Interviewer: The target is a bacterial DUF4332 domain-containing protein: MTVSIGKLRGMNAGLAEKLKKGGITNSDKLLDSAATPVGRKRLAADTGASERDILELANRADLARIKGVAGVFGDLLEHAGVDTVKELATRRPDNLHAKMSEVNDQQKVAGRSPTRAEVESWVAEAKRIGGRLQY

The starting nanobody, numbered sequentially along its chain, is: QVQLVETGGGSVQAGDSLTLSCAASERIDDNYKLGWYRQVPGKEREPVAALLPFDGIANYADSVEGRFTISRDNAKNTMYLRMSSLKPEDTAVYYCAARNLLDRDPRYYYWGQGTQVTVSS

Folding the sequences together gives this model.
């Protein structure tokens, strides 16, 4: 879903202020500007952030479009090696659920592990909407 | 901890193929996310290909999809990037990367030193 830019996972206050001044006030607007390598390079130049930082935030904004993934389960996906909607769409739900449960049991990233049904829903939604980012 | 060494770079003509190798100093199992990145001088590294942990599913940057193939050989503890239909735009230093998902910081990447690929028109 849409997240205000200041509340996007990994955002810092300085960068959020610069993005807001440029009219990027939420995750959807960040995606519009940062979807392509050219757009990310331009945005990095405009804000003084690195292109890598812009890409990481854009990935989180893209993932946030999937219900349930904008919060701590987005962090858990990253800890399980899923950084993008494109990557999420390719995973087998049973294997991803098992991996996320294993990682969370060991590292306690989230207060609970996601259910199999939740992971199935995220993978299905990722396939349906597709990733917004070109790499 | 993990040391990665790329080999196989070189100068080729547009349309040629080239295979890069990345040897790892420690056993790389399916708890690792593996990848290739490339960097043009004066720019930041950009992702090229990833081999996802557990499932071994490959993901590619749009610019190389259909032309490049990432793979691994567990017996040799080596990953590969097979590059075909090379274009001058593929000219870059190529880095292999590995990320141990069971590490204390599972988002940390180990990087190789890089290997140059130059594609002339």
């Amino acid at each position: 879903m849409t997240v205000s830019i200041g509340k996007l996972r990994g955002m810092n206050a300085g960068l959020a202020e610069k993005l807001k001044k440029g009219g990027i006030t939420n995750s959807d607007k960040l995606l519009d500007s940062a979807a392509t390598p050219v757009g990310r390079k331009r945005l990095a130049a405009d804000t003084g952030a690195s292109e890598r930082d812009i890409l990481e935030l854009a990935n989180r904004a893209d993932l946030a479009r999937i219900k349930g993934v904008a919060g701590v389960f987005g962090d858990l996906l990253e800890h399980a090696g899923v950084d993008t909607v494109k990557e999420l769409a390719t995973r087998r739900p049973d294997n991803l659920h098992a991996k996320m449960s294993e990682v969370n049991d060991q590292q306690k990233v989230a207060g609970r592990s996601p259910t199999r049904a939740e992971v199935e829903s995220w993978v299905a939604e990722a396939k349906r909407i597709g990733g917004r980012l070109q790499y | 901890q993990v040391q990665l060494v790329e080999t196989g770079g070189g100068s080729v003509q547009a349309g040629d193929s080239l295979t890069l190798s990345c040897a790892a100093s420690e056993r790389i199992d399916d708890n690792y996310k593996l990848g290739w990145y490339r960097q043009v001088p004066g720019k930041e590294r950009e992702p090229v290909a990833a081999l996802l942990p557990f499932d071994g599913i490959a993901n590619y940057a749009d610019s190389v999809e259909g032309r490049f193939t990432i793979s691994r050989d567990n017996a040799k503890n080596t990953m590969y990037l097979r590059m075909s239909s090379l274009k001058p735009e593929d000219t870059a230093v190529y880095y292999c990367a590995a990320r141990n998902l069971l590490d204390r910081d599972p988002r940390y990447y180990y990087w190789g030193q890089g290997t140059q690929v130059t594609v002339s028109s």

Designer: All structures and binding effects here are computed rather than measured.

Interviewer: What happens with binder mutations K33R, L52Y and D55W?

Designer: They are predicted to weaken binding greatly. In the starting binder, K33 in CDR1 forms salt bridges with target D83 and E87. In CDR2, L52 rests against target E87 and D55 pairs with target R91. Tryptophan cannot keep that last charge pair, but the candidate has no reliable pose to confirm a cause.

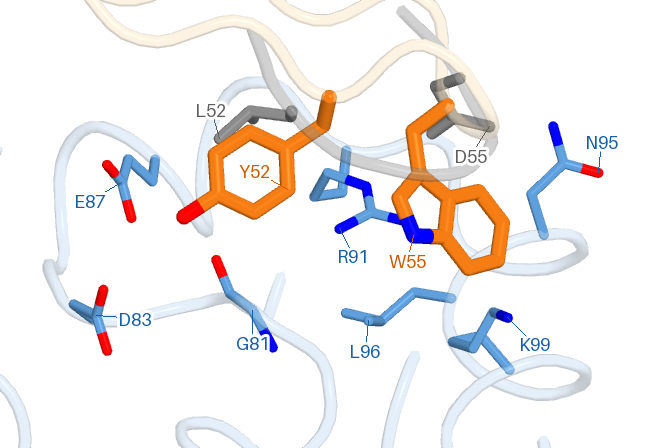
D55W and L52Y overlaid on the earlier pose, with old side chains gray, new ones orange and target residues, including E87, R91 and N95, blue. In every panel, a dashed line is a polar contact in that particular model; the discussion ignores those that don't recur across predictions.

Interviewer: And L52K, R99N and P106L?

Designer: That set is predicted to be very harmful. In CDR3, R99 pairs with target D83 and hydrogen-bonds to the target's E78 backbone, while P106 touches target H79. Asparagine gives up the charge and reach, though the new contacts are uncertain.

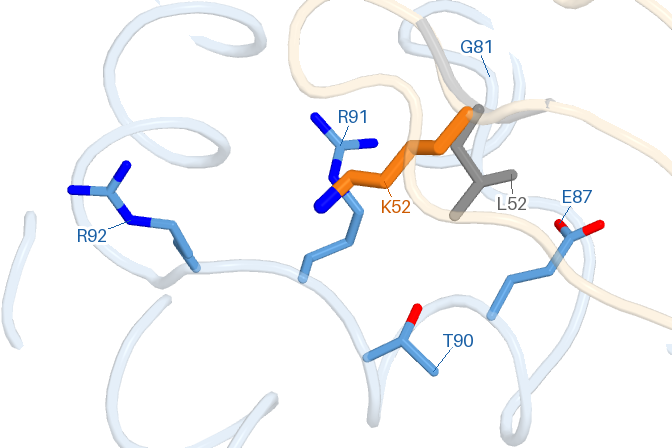
L52K overlaid on the earlier pose near target E87 and R91.

Interviewer: How about L52R, F54L and R99D?

Designer: These are predicted to weaken binding sharply, and no dependable pose emerges. The CDR2 ring that lay against target N95 is gone, and binder D99 might repel target D83.

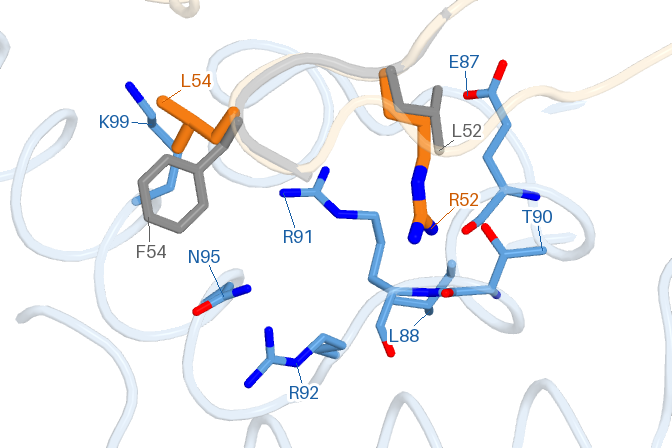
L52R and F54L superimposed on the earlier pose beside target E87, R91 and N95.

Interviewer: What of N31R, F54Y and D55E?

Designer: Together they are predicted to be very harmful. Binder N31, in CDR1, hydrogen-bonds to target K99, which arginine could repel. Glutamate keeps D55's charge but may overshoot its hydrogen bonds to target N95 and the R92 backbone. With the placement unresolved, both explanations are tentative.

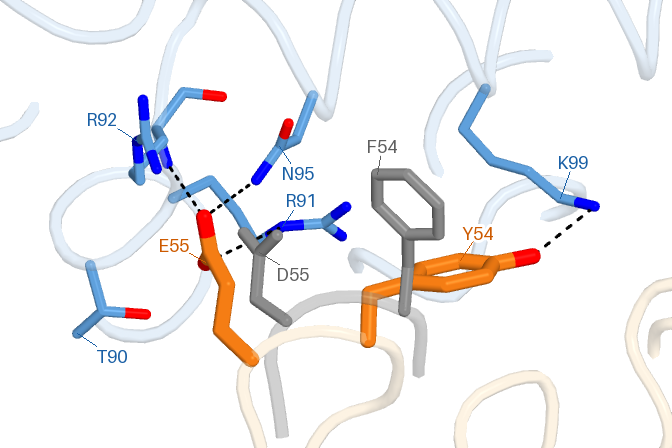
D55E and F54Y with target R91, R92, N95 and K99.

Interviewer: Suppose the mutations are N31D, D55P and Y109F?

Designer: Binding is predicted to weaken greatly. Binder Y109 only grazes target D83, whereas proline removes the carboxylate facing target R91 and constrains CDR2. That makes D55P a suspect, although the candidate cannot be placed reliably.

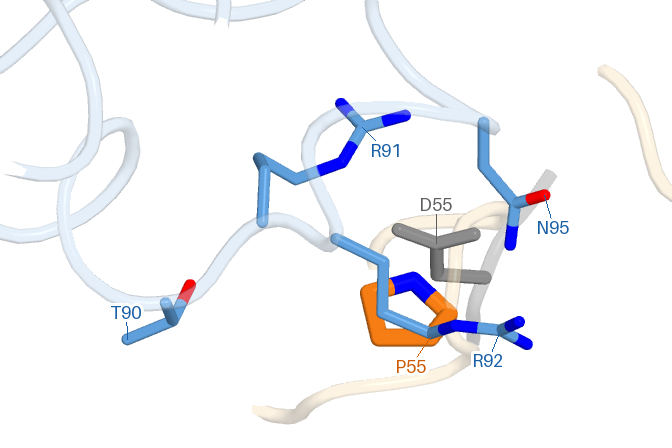
D55P overlaid on the earlier pose near target R91, R92 and N95.

Interviewer: And R99N, L102M and Y109M, all in CDR3?

Designer: They are predicted to be harmful, though less severely. Binder L102 and Y109 hardly reach the target, so losing the salt bridge to target D83 is a plausible cause. The new geometry is uncertain.

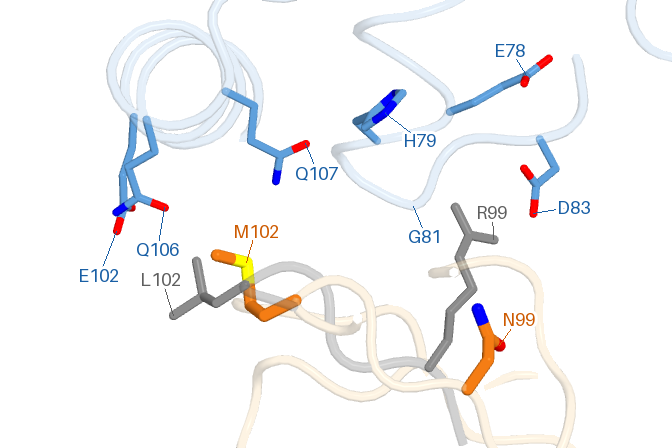
L102M and R99N with target E78, D83, Q106 and Q107.

Interviewer: What do N31Y, L52H and N59D do?

Designer: They are predicted to weaken binding substantially, so the starting design remains the incumbent. In CDR2, N59 lies against target E87 and hydrogen-bonds to target T90. Aspartate could put two negative charges together, but there is no trustworthy pose to check.

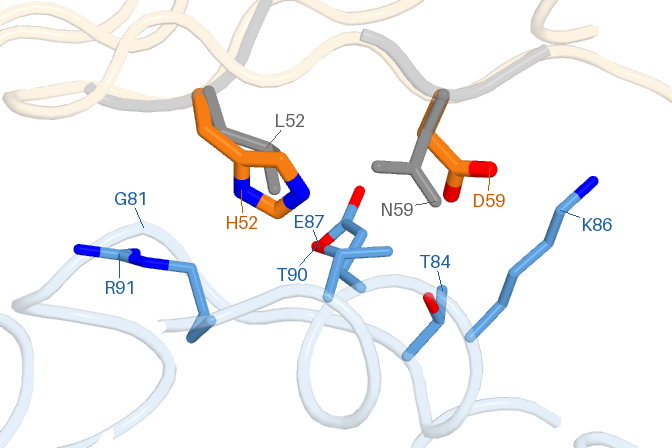
L52H and N59D beside target K86, E87 and T90.

Interviewer: How do F54W, D103E and P106L fare?

Designer: This candidate is predicted to strengthen binding greatly and becomes the incumbent, carrying all three mutations forward. Where F54 rested only on target N95, W54 contacts target A80, R91, N95, L96 and K99 and hydrogen-bonds to the A80 backbone. Binder L106 covers target E78 as well as H79, while E103 stays peripheral. Binder D30 and I57 gain backbone hydrogen bonds, and framework E44 loses its own to the target. A larger ring with a hydrogen-bond donor plausibly fills the site better, but no single mutation can take the credit.

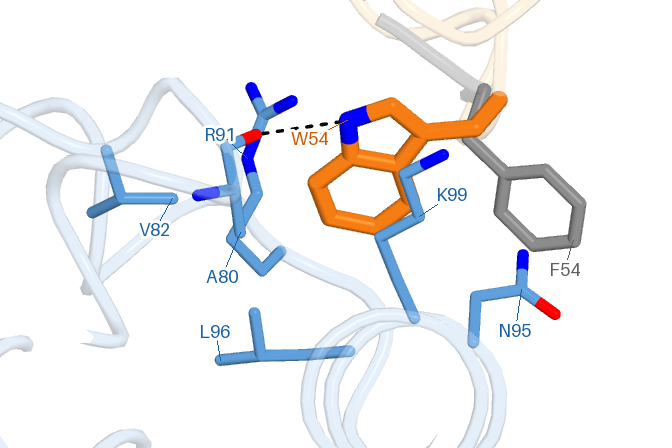
F54W among target A80, R91, N95, L96 and K99.

Interviewer: From there, what about D55N, R99V and R107K?

Designer: They are predicted to be very harmful. Two remove the charges that pair with target R91 and D83, and the third shortens the CDR3 side chain bridging to target D53 and E56. Lost charge pairing seems likely, though the pose is unsettled.

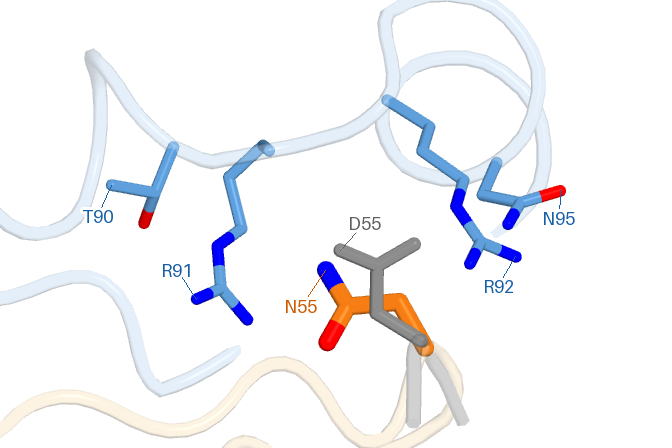
D55N superimposed on the earlier pose beside target R91, R92 and N95.

Interviewer: And I57V, L102F and R107G?

Designer: Binding is predicted to weaken sharply. Binder V57 loses isoleucine's packing against target R92 and its backbone hydrogen bond to R91. Glycine makes a backbone hydrogen bond to target R52 but forfeits the salt bridges to D53 and E56. Binder F102 gains contact with target Q107, apparently too little to compensate.

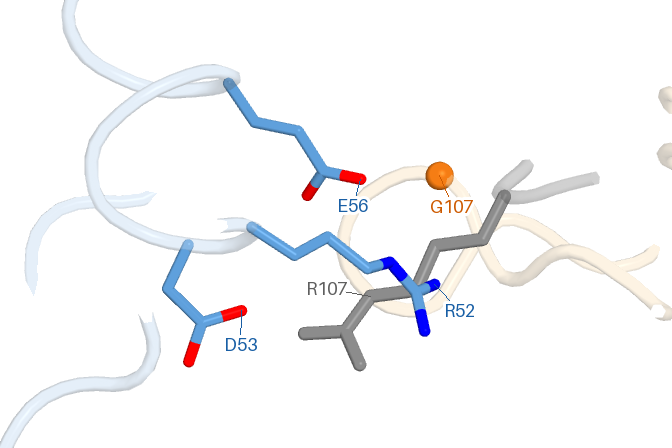
R107G with target R52, D53 and E56.

Interviewer: What follows from W54F, L102G and E103D?

Designer: The combination is predicted to be harmful. Phenylalanine still touches target N95 and K99 but loses A80, R91 and L96, and its ring cannot donate a hydrogen bond. Binder G102 gains a backbone hydrogen bond to target Q107, and D103 remains marginal. This supports a role for binder position 54 without isolating it.

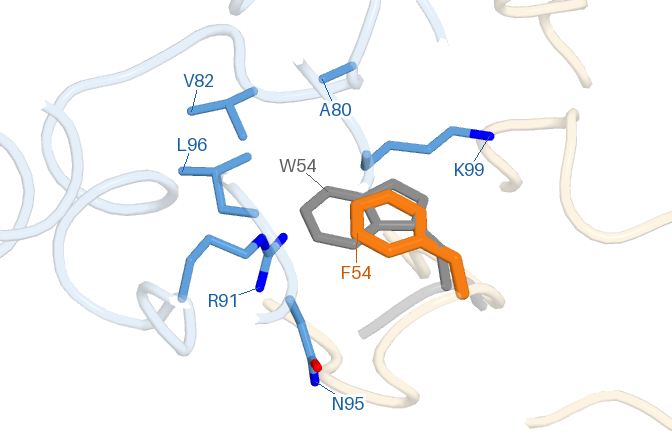
W54F among target A80, N95, L96 and K99.

Interviewer: How about D30A, I57V and R99L?

Designer: These are predicted to weaken binding greatly, leaving no clear pose. Binder D30 reaches target K99 through its backbone, which alanine could preserve. Trimming I57 beside target R92 and removing the charge facing target D83 seem likelier causes.

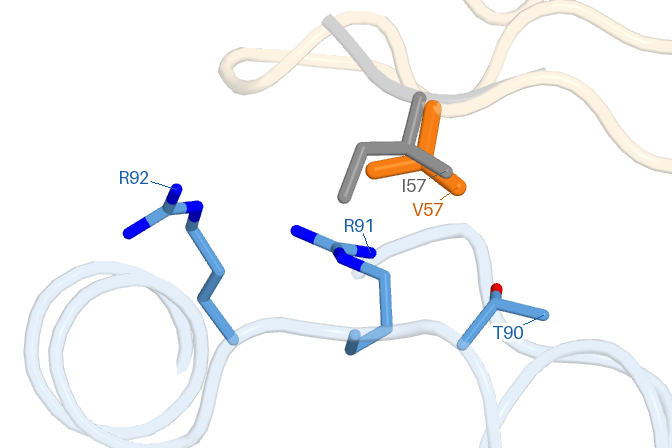
I57V beside target T90, R91 and R92.

Interviewer: And R99D, E103L and L106I?

Designer: That trio is predicted to be very harmful. None of the new residues holds a lasting target contact, so both the salt bridge to target D83 and the packing against E78 and H79 disappear. Aspartate probably suits this acidic patch poorly.

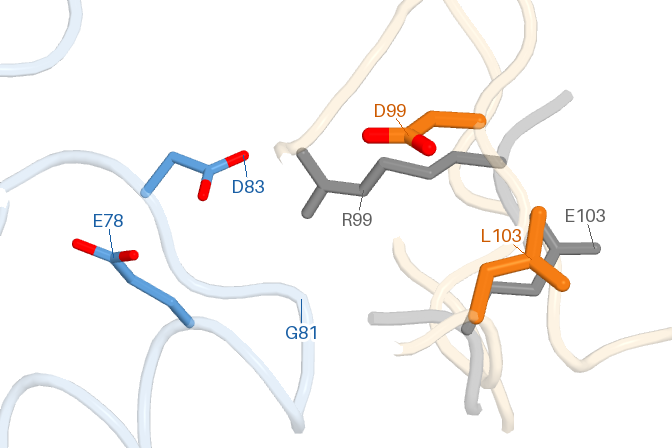
R99D and E103L with target E78, G81 and D83.

Interviewer: What about K33R, L101V and L106V?

Designer: They are predicted to weaken binding substantially. Yet binder R33 keeps both salt bridges, and V106 still meets target E78 and H79. Binder V101, in CDR3, shifts from target A80 and G81 to H79, and binder positions 33 and 52 also stop packing against G81. Two hydrogen bonds to target K99 vanish too, suggesting a generally looser fit.

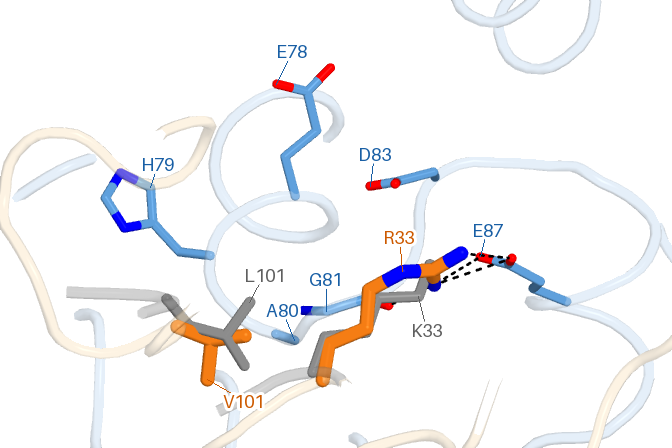
K33R and L101V near target H79, G81, D83 and E87.

Interviewer: And D55L, R99K and L106G?

Designer: This candidate is predicted to be very harmful. Leucine cannot pair with target R91, and glycine has no side chain to cover target E78 and H79. Lysine keeps the charge facing target D83, but without a reliable pose its contribution is unclear.

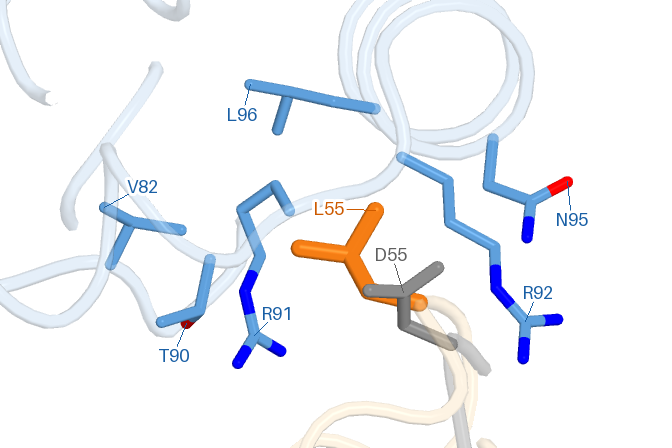
D55L overlaid on the earlier pose near target R91, R92 and N95.

Interviewer: What happens with P53V, W54Y and Y108K?

Designer: They are predicted to be helpful, and all three enter the new incumbent. Binder Y54 retains the hydrogen bond to target A80 and the packing against N95, L96 and K99, while its backbone adds a hydrogen bond to N95. Binder D30 gains a salt bridge to target K99, and D55 trades a hydrogen bond for packing. Neither V53 nor K108 holds a steady target contact, so any effect of theirs may be indirect. Tyrosine also appeared in an earlier losing candidate, which suggests its companions matter.

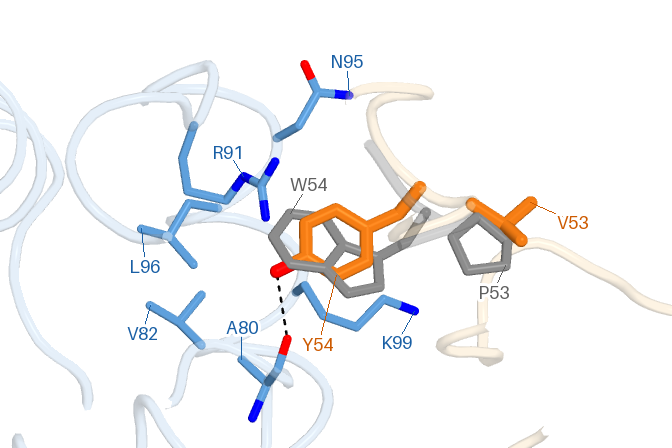
W54Y and P53V with target A80, N95, L96 and K99.

Interviewer: How do D30E, A50I and L106W fare?

Designer: They are predicted to be harmless, with binding about unchanged, so the incumbent stays. Binder E30 loses the salt bridge and hydrogen bond to target K99, I50 in CDR2 gains packing against target E87, and W106 covers the same residues as leucine. The gains and losses may cancel.

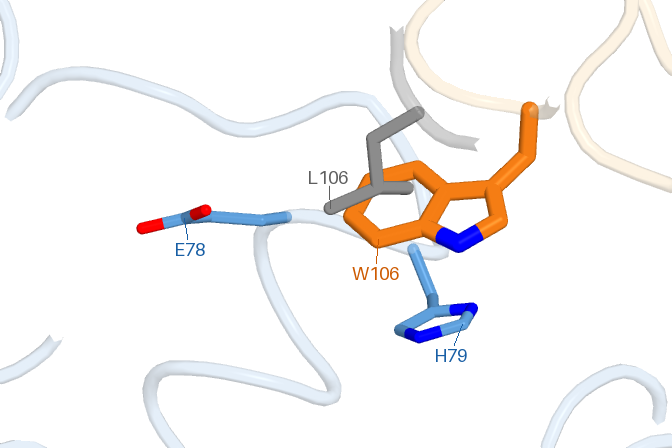
L106W beside target E78 and H79.

Interviewer: Which design comes out best overall?

Designer: The one carrying P53V, F54Y, D103E, P106L and Y108K, which together are predicted to strengthen binding greatly over the start, with a confidently modelled interface: QVQLVETGGGSVQAGDSLTLSCAASERIDDNYKLGWYRQVPGKEREPVAALLVYDGIANYADSVEGRFTISRDNAKNTMYLRMSSLKPEDTAVYYCAARNLLERDLRKYYWGQGTQVTVSS

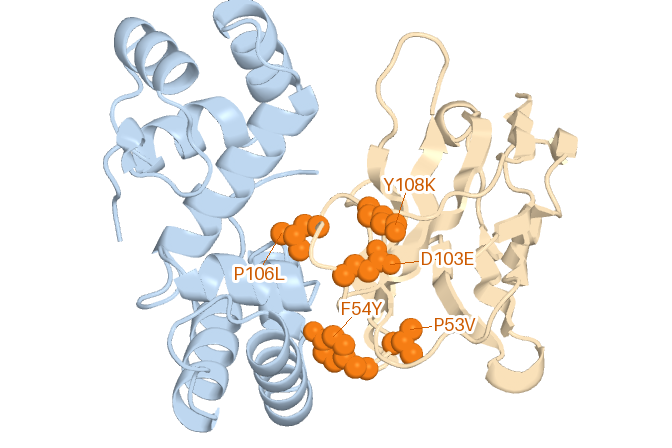
The whole final complex, with the target pale blue, the binder pale orange and side chains that differ from the start as orange spheres.

Interviewer: What does this target want from a binder?

Designer: The predictions favor an aromatic hydrogen-bond donor, tyrosine or tryptophan, at binder position 54, reaching the target's A80 backbone and lying against N95, L96 and K99. Around it they favor complementary charges: binder K33 and R99 facing the target's acidic patch at D83 and E87, binder D55 facing target R91, and framework D62 and E65 facing target K86. Hydrophobic packing comes from binder L52, I57, L101 and L106, with tryptophan apparently tolerated at 106.

They disfavor replacing binder D55 or R99, even with the same charge, putting large polar or basic residues at 52, and trimming 57, 101 or 107. Because every candidate changes several residues at once, each preference remains an inference.